Engineer: The target is L-threonine ammonia-lyase from Pseudomonadota: MVRSGRLARIKVSARDVPGVLAQITATVAAAGANIDEVHHQRAFTLLAAQNVEIELVLQTRGKEHVQQVIEQLRAAGMEAELM

The starting binder is a nanobody, numbered sequentially along its chain: QVQLVESGGGLVQAGGSLRLSCAASGLTSSIIDMAWFRRAPGKEREFVAAIDWRDGGAYYADSVKGRFTISRDHAKNTVSLQMNSLRPEDTAVYYCAAYEYSPLGSGNSYRLSEYWGQGTRVTVSA

Here is the predicted structure of the unmutated complex.
Amino acid sequence: MVRSGRLARIKVSARDVPGVLAQITATVAAAGANIDEVHHQRAFTLLAAQNVEIELVLQTRGKEHVQQVIEQLRAAGMEAELM
Amino acid sequence: QVQLVESGGGLVQAGGSLRLSCAASGLTSSIIDMAWFRRAPGKEREFVAAIDWRDGGAYYADSVKGRFTISRDHAKNTVSLQMNSLRPEDTAVYYCAAYEYSPLGSGNSYRLSEYWGQGTRVTVSA
């Protein structure tokens, strides 16, 4: 893979249901971004045990592209934010 | 050397059915997502369906929900897409994709590798 554009880190929170990783990955791919790394993060409070939190390291075309990825993840019902 | 080989494409009349298959080889991780995407003439590639290889959870684009079913066969290392009630707008080259999660030392971090097949053409005539 030829690395291009800018690396960005985003945090994604979604309900921990079967297929949630596939949904996240497919949504990012549909937005045209490449995922370099995936970090599973447990919520730091015990009260958030029903959600999965994932940090993604993305290759994107820049800030506008990162925002498009975030908006597509939110449109799919997930929480997403730039780190 | 990961290889993904799609099969099952062809010409079908609207309202008909086709079953696509994707044979995977060379994947070594236990954590894998498999997906179908499609590209219609003059359009951008779009997501169709995805499945988590381990837990079987499936996810579909709204445009195909209720008509298409993605499934996996662990024994054959294949993922399939059953396409029913086909419409002319389903005409596209369909691509199988695999997302392989490889550990980065800790149990919480992974490098994601993305693989694509060469595609199989589906044409739905009116």
């Amino acid at each position: 893979m030829v690395r291009s554009g800018r690396l960005a880190r985003i945090k994604v929170s979604a309900r921990d249901v079967p297929g949630v990783l596939a949904q996240i990955t497919a949504t990012v791919a549909a937005a045209g971004a490449n995922i370099d790394e995936v970090h599973h993060q447990r919520a730091f409070t015990l009260l958030a045990a029903q959600n999965v939190e994932i940090e993604l390291v993305l290759q994107t075309r820049g800030k506008e592209h990162v925002q498009q990825v975030i908006e597509q993840l939110r449109a799919a019902g997930m929480e997403a934010e730039l780190m | 050397q990961v290889q993904l080989v799609e099969s099952g494409g062809g010409l079908v009349q609207a309202g008909g059915s086709l079953r696509l298959s994707c044979a995977a080889s060379g994947l070594t991780s236990s954590i894998i997502d498999m997906a179908w995407f499609r590209r219609a003439p003059g359009k951008e590639r779009e997501f169709v369906a995805a499945i988590d290889w381990r837990d079987g959870g499936a996810y579909y684009a709204d445009s195909v929900k209720g008509r298409f079913t993605i499934s996996r066969d662990h024994a054959k290392n294949t993922v399939s897409l059953q396409m029913n009630s086909l419409r002319p707008e389903d005409t596209a080259v369909y691509y199988c994709a695999a997302y392989e999660y490889s550990p980065l030392g800790s149990g919480n971090s992974y490098r994601l590798s993305e693989y694509w097949g060469q595609g199989t053409r589906v044409t739905v005539s009116a």

Analyst: Every effect described here rests on a model's assessment of a predicted interface, so structures and outcomes alike are computed, not measured.

Engineer: In the first trial, what's Tyr99Phe in the binder's CDR3 likely to do to binding?

Analyst: Likely enhance it, and this becomes the working design. Either ring rests against target Thr25 and Ala29, and binder Asp33 now gains a hydrogen bond to that threonine. Dropping the hydroxyl may suit this partly nonpolar helix face.

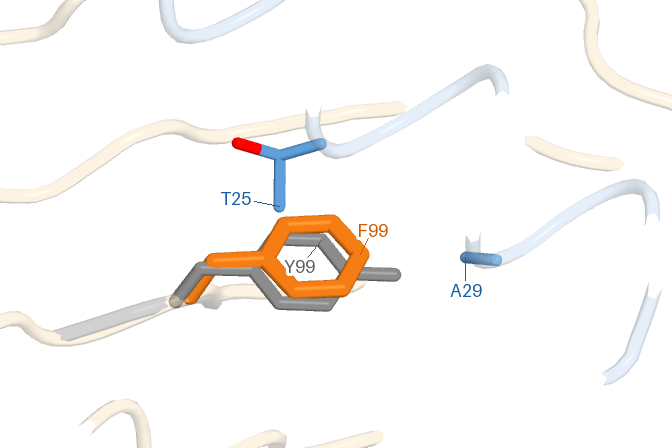
Tyr99Phe beside target Thr25 and Ala29, with the old side chain gray, the new one orange and target residues blue. Throughout, dashed lines are the polar contacts of just the one model drawn; the text follows the consensus of the predictions, so the two can differ.

Engineer: Consider Ser109Leu, Leu112Phe and Glu114Lys in CDR3. Do they raise, lower or preserve binding?

Analyst: They lower predicted binding sharply and are dropped. Binder Ser109 hydrogen-bonds to target His39, Leu112 lies against target Ile35, and Glu114 grazes target Ala33 through Ile35. The variant cannot be placed reliably. Larger side chains may crowd the target's strand, but no replacement can be singled out.

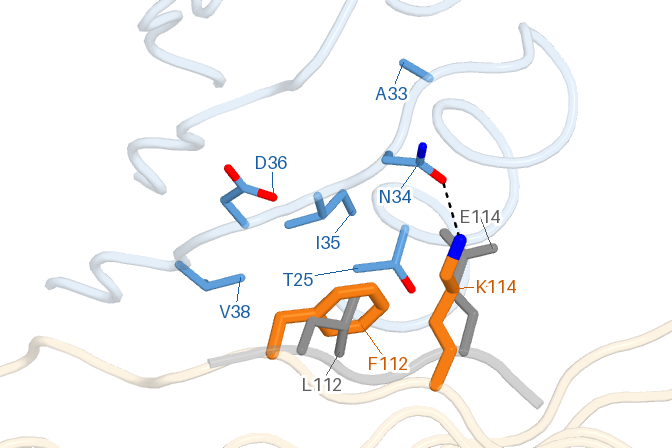
Leu112Phe and Glu114Lys near target Asn34, Ile35 and Asp36.

Engineer: Tell me what Tyr59Asp in CDR2, with Tyr110Val and Leu112Lys in CDR3, does to affinity.

Analyst: Predicted affinity falls steeply, so the working design stays. Binder Tyr59 touches target Gln23, while Tyr110 and Leu112 pair their backbones with target Val38 and Asp36. The new contacts are uncertain, though putting a charge beside the target's nonpolar Ile35 is one plausible cost.

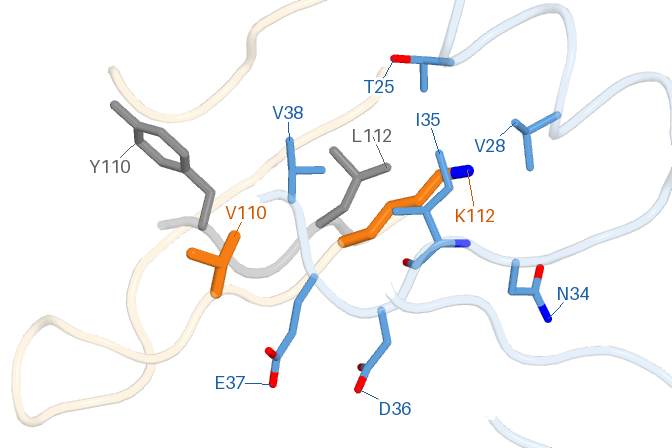
Leu112Lys and Tyr110Val, overlaid on the earlier design's pose, near target Ile35, Asp36 and Val38.

Engineer: Hypothetically, would Asn108Pro in CDR3 make this binder worse or better?

Analyst: Worse, by the prediction, so Asn108 stays. Proline keeps the backbone hydrogen bond with target His40 but loses asparagine's packing against that residue. This suggests the side chain contributes something beyond the backbone pairing.

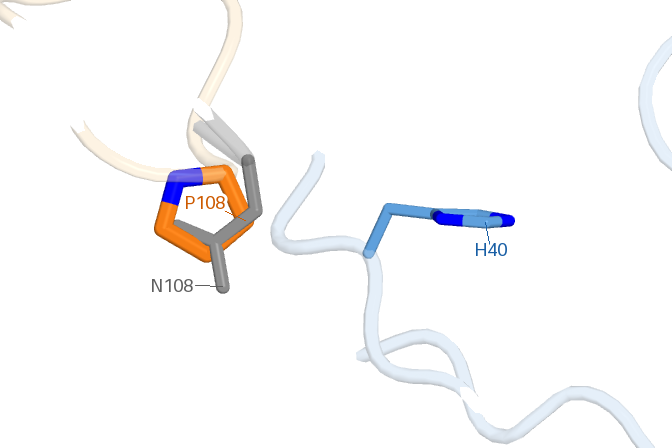
Asn108Pro beside target His40.

Engineer: What are Asp33Gly in CDR1 and Asp52Asn in CDR2 likely to do to binding?

Analyst: Likely diminish it greatly, and neither is kept. Binder Asp33 sits against target Ala22 and hydrogen-bonds to its backbone and to target Thr25, while Asp52 only brushes target Gly19 and Ala22. No dependable arrangement emerges afterward. Glycine may leave a gap against the helix, though its effect isn't isolated.

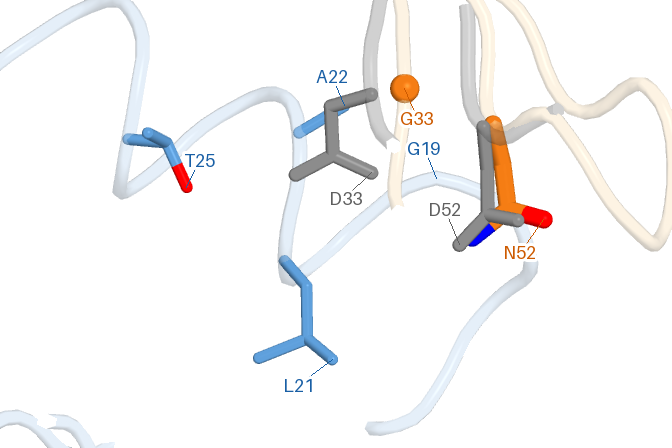
Asp52Asn and Asp33Gly, overlaid on the earlier design's pose, near target Gly19, Ala22 and Thr25.

Engineer: Consider Gly57Trp in CDR2, with Asn108Ile and Ser109Thr in CDR3. Is binding raised, lowered or preserved?

Analyst: Greatly lowered in the model, so the working design stands. Binder Gly57 skims target Pro18 and Gly19, while Asn108 and Ser109 hold target His40 and His39. The variant's position is unresolved. Tryptophan could crowd the target's loop, or the two branched side chains could fit poorly beside the histidines.

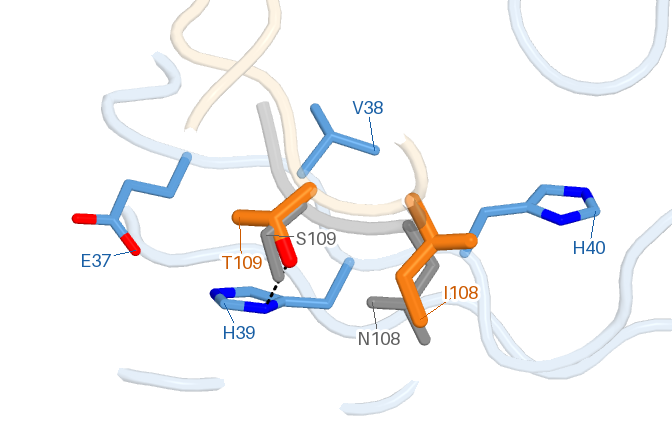
Asn108Ile and Ser109Thr along target Glu37 through His40.

Engineer: Tell me what Ile32Val in CDR1 and Tyr101Phe in CDR3 do to affinity.

Analyst: They raise predicted affinity, and both enter the working design. Binder position 32 has no consistent target contact either way. Tyr101 hydrogen-bonds to target Thr25 and touches target Val38; phenylalanine gives up that bond and packs against target Leu21, Thr25 and Val38. A nonpolar ring plausibly suits this patch, although Val32 could contribute indirectly.

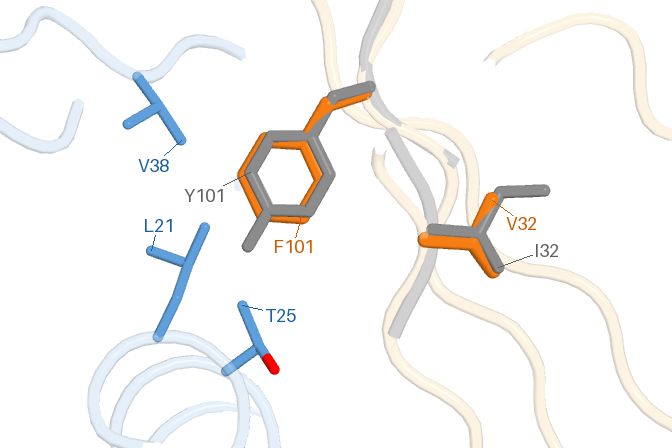
Tyr101Phe and Ile32Val with target Leu21, Thr25 and Val38.

Engineer: Would Asp55Ser in CDR2, with Phe101Lys and Asn108Ser in CDR3, make binding worse or better?

Analyst: Far worse, as modelled, and all are discarded. Binder Asp55 contacts target Pro18 and hydrogen-bonds to the target's Gly19 backbone, Phe101 covers the target's Leu21 and Val38 patch, and Asn108 holds target His40. With no trustworthy placement, the cause is uncertain, but lysine would bring a charge to a largely hydrophobic surface.

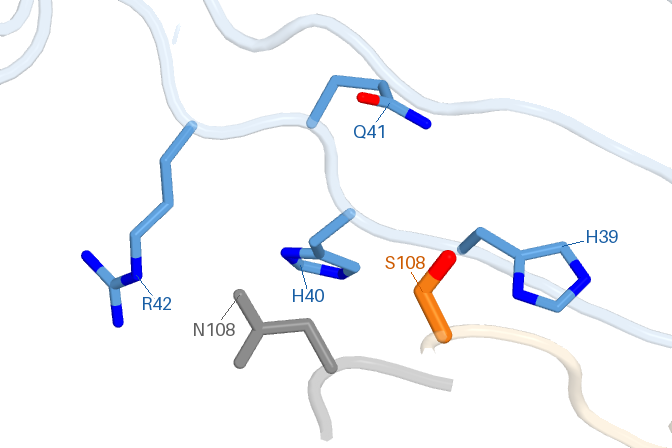
Asn108Ser, overlaid on the earlier design's pose, near target His39 through Arg42.

Engineer: What are Ser109Asn and Arg111Gly in CDR3 likely to do to binding?

Analyst: Likely weaken it severely, so neither carries forward. Binder Ser109 packs and hydrogen-bonds with target His39, while Arg111 only grazes target Asp36 in this design. The variant has no clear docking position. Asparagine may fit poorly in serine's place, or glycine may loosen the stretch that pairs with the target's strand.

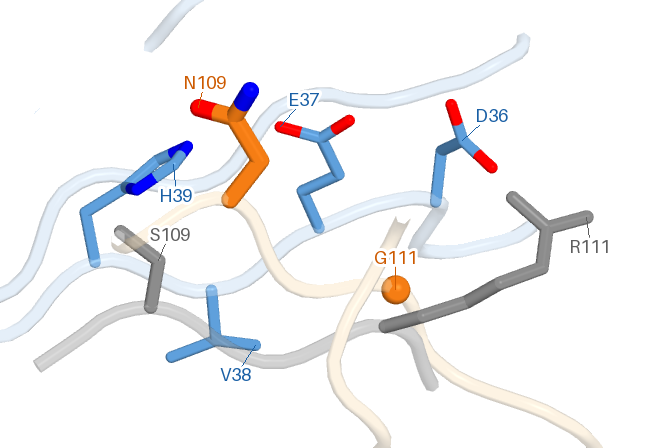
Ser109Asn and Arg111Gly, overlaid on the earlier design's pose, along target Asp36 through His39.

Engineer: Consider Leu112Gly alone in CDR3. Does it raise, lower or preserve binding?

Analyst: It lowers predicted binding sharply, so leucine stays. Binder Leu112 rests on target Ile35 and shares a backbone hydrogen bond with target Asp36. With glycine, the model cannot settle on a complex. Glycine could still make that bond in principle, so leucine's packing, or its restraint on the backbone, probably matters.

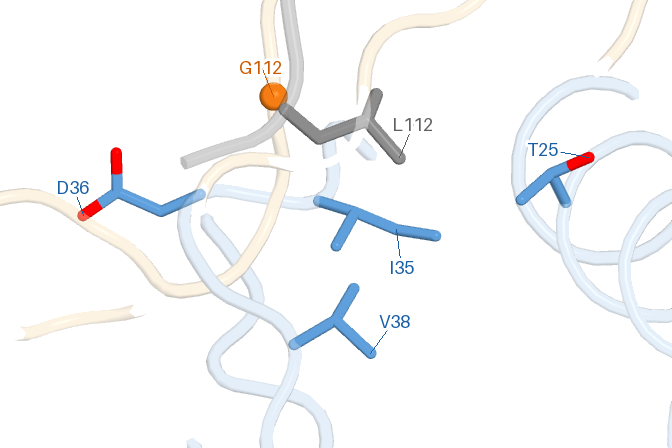
Leu112Gly, overlaid on the earlier design's pose, near target Ile35, Asp36 and Val38.

Engineer: Tell me what Ala58Asp in CDR2 and Arg111Tyr in CDR3 do to affinity.

Analyst: Computed affinity drops a long way, and the working design is unchanged. Binder Ala58 has no regular target contact, Arg111 only skims target Asp36, and the new geometry is unreliable, so contacts don't explain it. Both replacements make the binder more negative, which might be unfavorable near target Asp36 and Glu37.

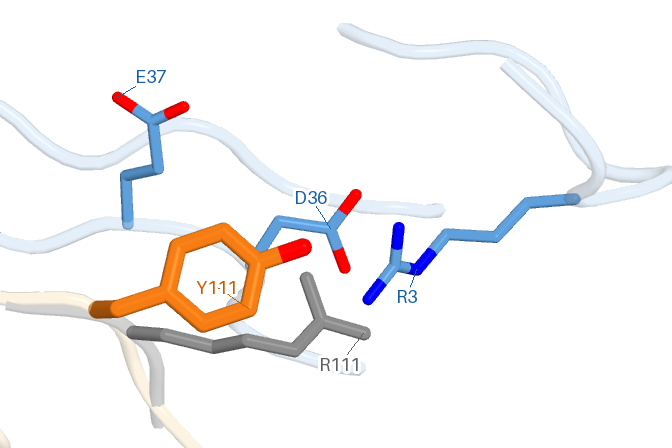
Arg111Tyr near target Arg3, Asp36 and Glu37.

Engineer: Hypothetically, would Ala58Thr in CDR2, with Phe99Tyr and Phe101Tyr in CDR3, make binding worse or better?

Analyst: Worse in the prediction, so none is adopted here. Binder position 58 still makes no steady contact, and position 99 still touches target Ala29. Tyr101 keeps target Leu21 and Val38 but loses the packing on target Thr25. That fits a preference for rings without hydroxyls, though this trial doesn't separate the replacements.

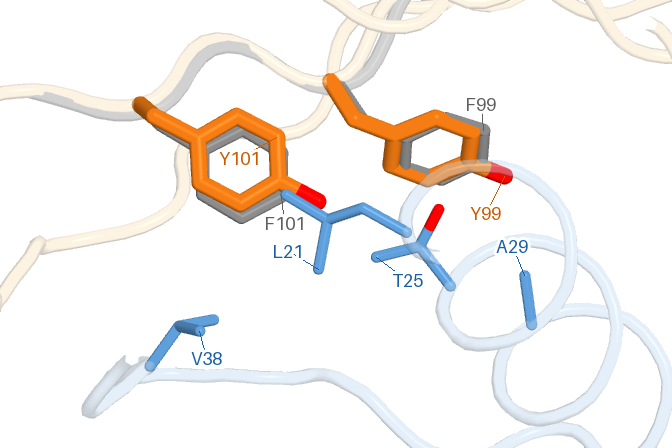
Phe101Tyr and Phe99Tyr with target Leu21, Thr25, Ala29 and Val38.

Engineer: What's Glu114Arg in CDR3 likely to do to binding?

Analyst: Likely diminish it greatly, so the working design stays as it is. Binder Glu114 only brushes target Asn34, and the arginine variant cannot be positioned with confidence. The charge is reversed, but so faint a contact doesn't explain so large a loss.

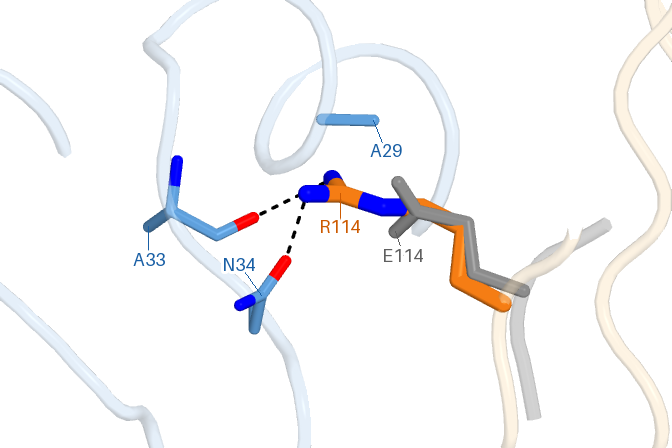
Glu114Arg near target Ala29, Ala33 and Asn34.

Engineer: Consider Asp33Leu, Ala58Thr and Glu114Arg, one in each CDR. Do they raise, lower or preserve binding?

Analyst: They raise predicted binding, and all three join the working design. Binder Leu33 trades aspartate's hydrogen bond to target Thr25 for packing across target Ala22, Thr25 and Ala26. Arg114 now lies against target Asn34 and hydrogen-bonds to the target's Ile35 backbone, while Thr58 makes no lasting contact.

The surroundings shift too. Binder Val32 gains target Leu21 and Ala22, and framework Phe47 moves from target Ala26 to Ala29. Binder Phe37 and Asp55 lose their packing on target Ala30 and Pro18, respectively. Since Glu114Arg alone fares badly, its effect depends on its partners. Leucine may reseat the binder on the helix in a way that accommodates arginine, but no trial isolates that.

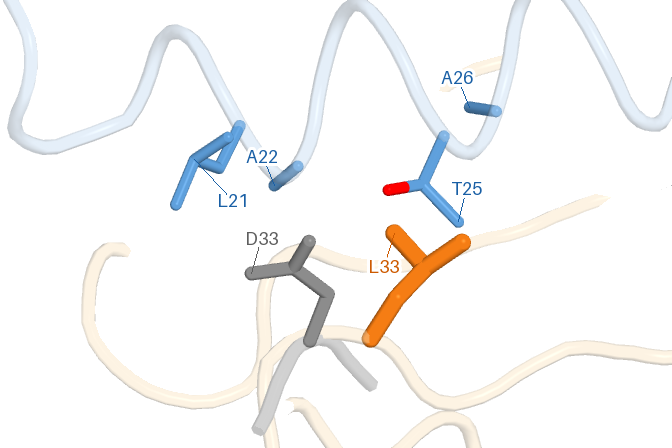
Asp33Leu beside target Leu21, Ala22, Thr25 and Ala26.

Engineer: Tell me what Asp52Met in CDR2 and Tyr110Glu in CDR3 do to affinity.

Analyst: Expected affinity falls sharply, and both are dropped. Binder Asp52 now touches target Ala22. Tyr110 pairs with the backbone of target Val38, leans on target His40 and hydrogen-bonds to target Arg42. The variant's contacts are uncertain; glutamate may replace the ring's packing poorly, or methionine may crowd the helix.

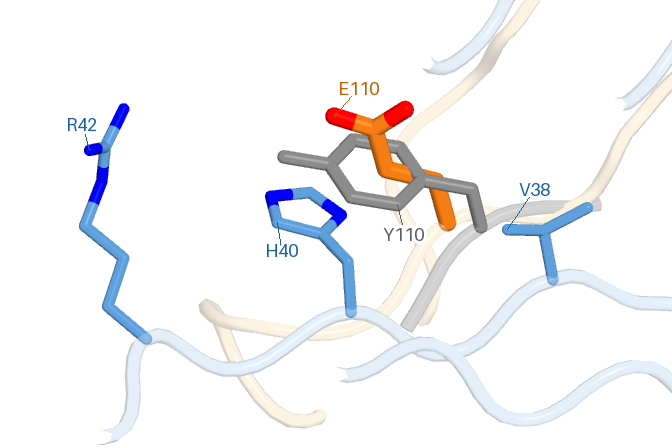
Tyr110Glu near target Val38, His40 and Arg42.

Engineer: Would Tyr110Asn and Arg114Ser in CDR3 make this binder worse or better?

Analyst: Much worse, the model predicts, so neither is kept. Binder Tyr110 engages target Val38, His40 and Arg42, while Arg114 engages target Asn34 and Ile35. No convincing complex emerges. Shorter polar side chains may remove support at both ends of the paired stretch.

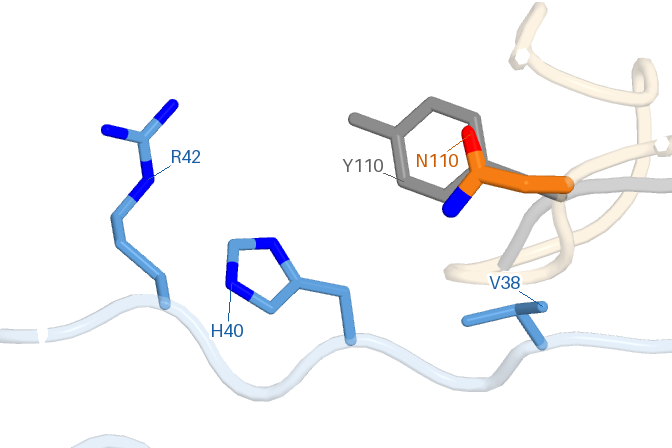
Tyr110Asn near target Val38, His40 and Arg42.

Engineer: What's Tyr110Leu alone likely to do to binding?

Analyst: Likely little or nothing, and the working design keeps Tyr110. Leucine preserves the backbone pairing with target Val38 but loses the contacts with target His40 and Arg42. Binder Asn108 also loses a hydrogen bond to the target's His40 backbone. Those contacts appear dispensable here, perhaps because a sizable hydrophobic side chain is enough to support the pairing.

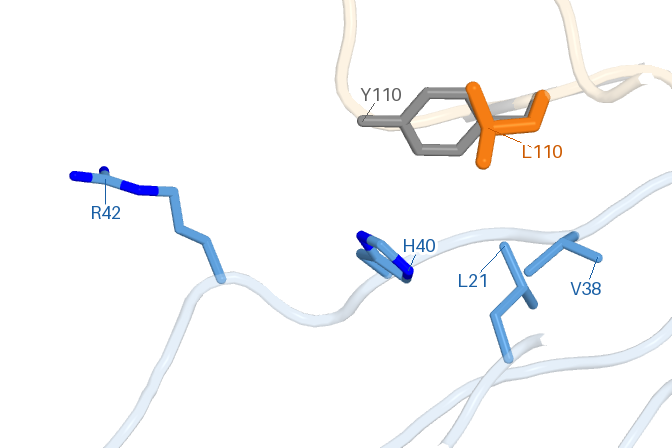
Tyr110Leu with target Leu21, Val38, His40 and Arg42.

Engineer: Consider Asn108Gly and Ser113Arg in CDR3. Do they raise, lower or preserve binding?

Analyst: They lower modelled binding and aren't carried forward. Binder Gly108 keeps the backbone pairing with target His40, but loses asparagine's additional hydrogen bond and its packing on target His40, Gln41 and Arg42. Binder position 113 has no stable contact before or after. Losing asparagine is a plausible cause, though arginine could contribute.

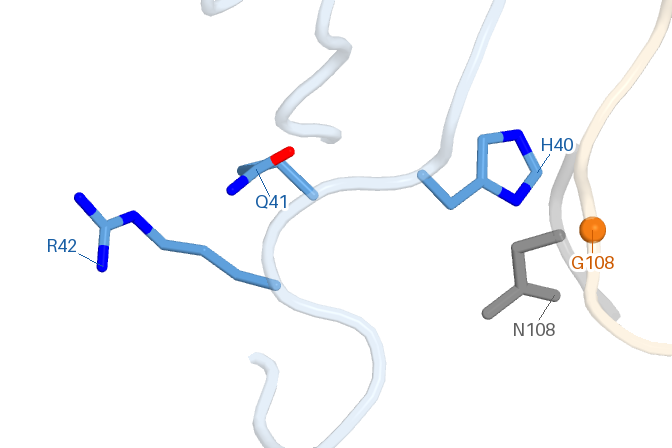
Asn108Gly beside target His40, Gln41 and Arg42.

Engineer: Which design is best overall?

Analyst: The one carrying Ile32Val, Asp33Leu, Ala58Thr, Tyr99Phe, Tyr101Phe and Glu114Arg. It is predicted to bind far better than the starting design, with moderate confidence in its interface.

Its sequence is: QVQLVESGGGLVQAGGSLRLSCAASGLTSSIVLMAWFRRAPGKEREFVAAIDWRDGGTYYADSVKGRFTISRDHAKNTVSLQMNSLRPEDTAVYYCAAFEFSPLGSGNSYRLSRYWGQGTRVTVSA

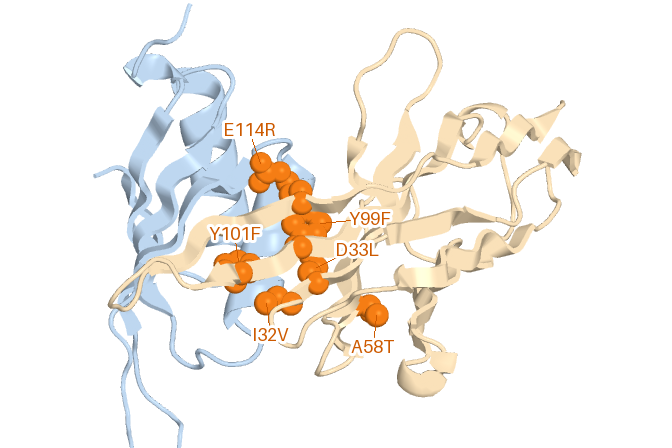
The whole final complex, with the target pale blue, the binder pale orange and side chains that differ from the start as orange spheres.

Engineer: What does this target want from a binder?

Analyst: The predictions favor a largely nonpolar surface against the target helix from Leu21 to Ala30. Binder Val32, Leu33, Phe47, Tyr59, Phe99 and Phe101 supply it. Phenylalanine is preferred to tyrosine at 99 and probably at 101.

They also favor CDR3 backbone pairing through binder positions 108, 110 and 112 with target His40, Val38 and Asp36. That goes with asparagine at 108, tyrosine or leucine at 110, and leucine at 112. Binder Ser109 hydrogen-bonds to target His39, and Arg111 forms a salt bridge with target Glu37 in the final model. Both seem worth keeping, though neither is replaced alone. Arg114 is favored only alongside Leu33 and Thr58.

The predictions disfavor proline at binder position 108 and glycine at 112. Less certainly, because the replacements come in groups, they argue against glycine at 33, 108 or 111, lysine at 101 or 112, and glutamate or asparagine at 110.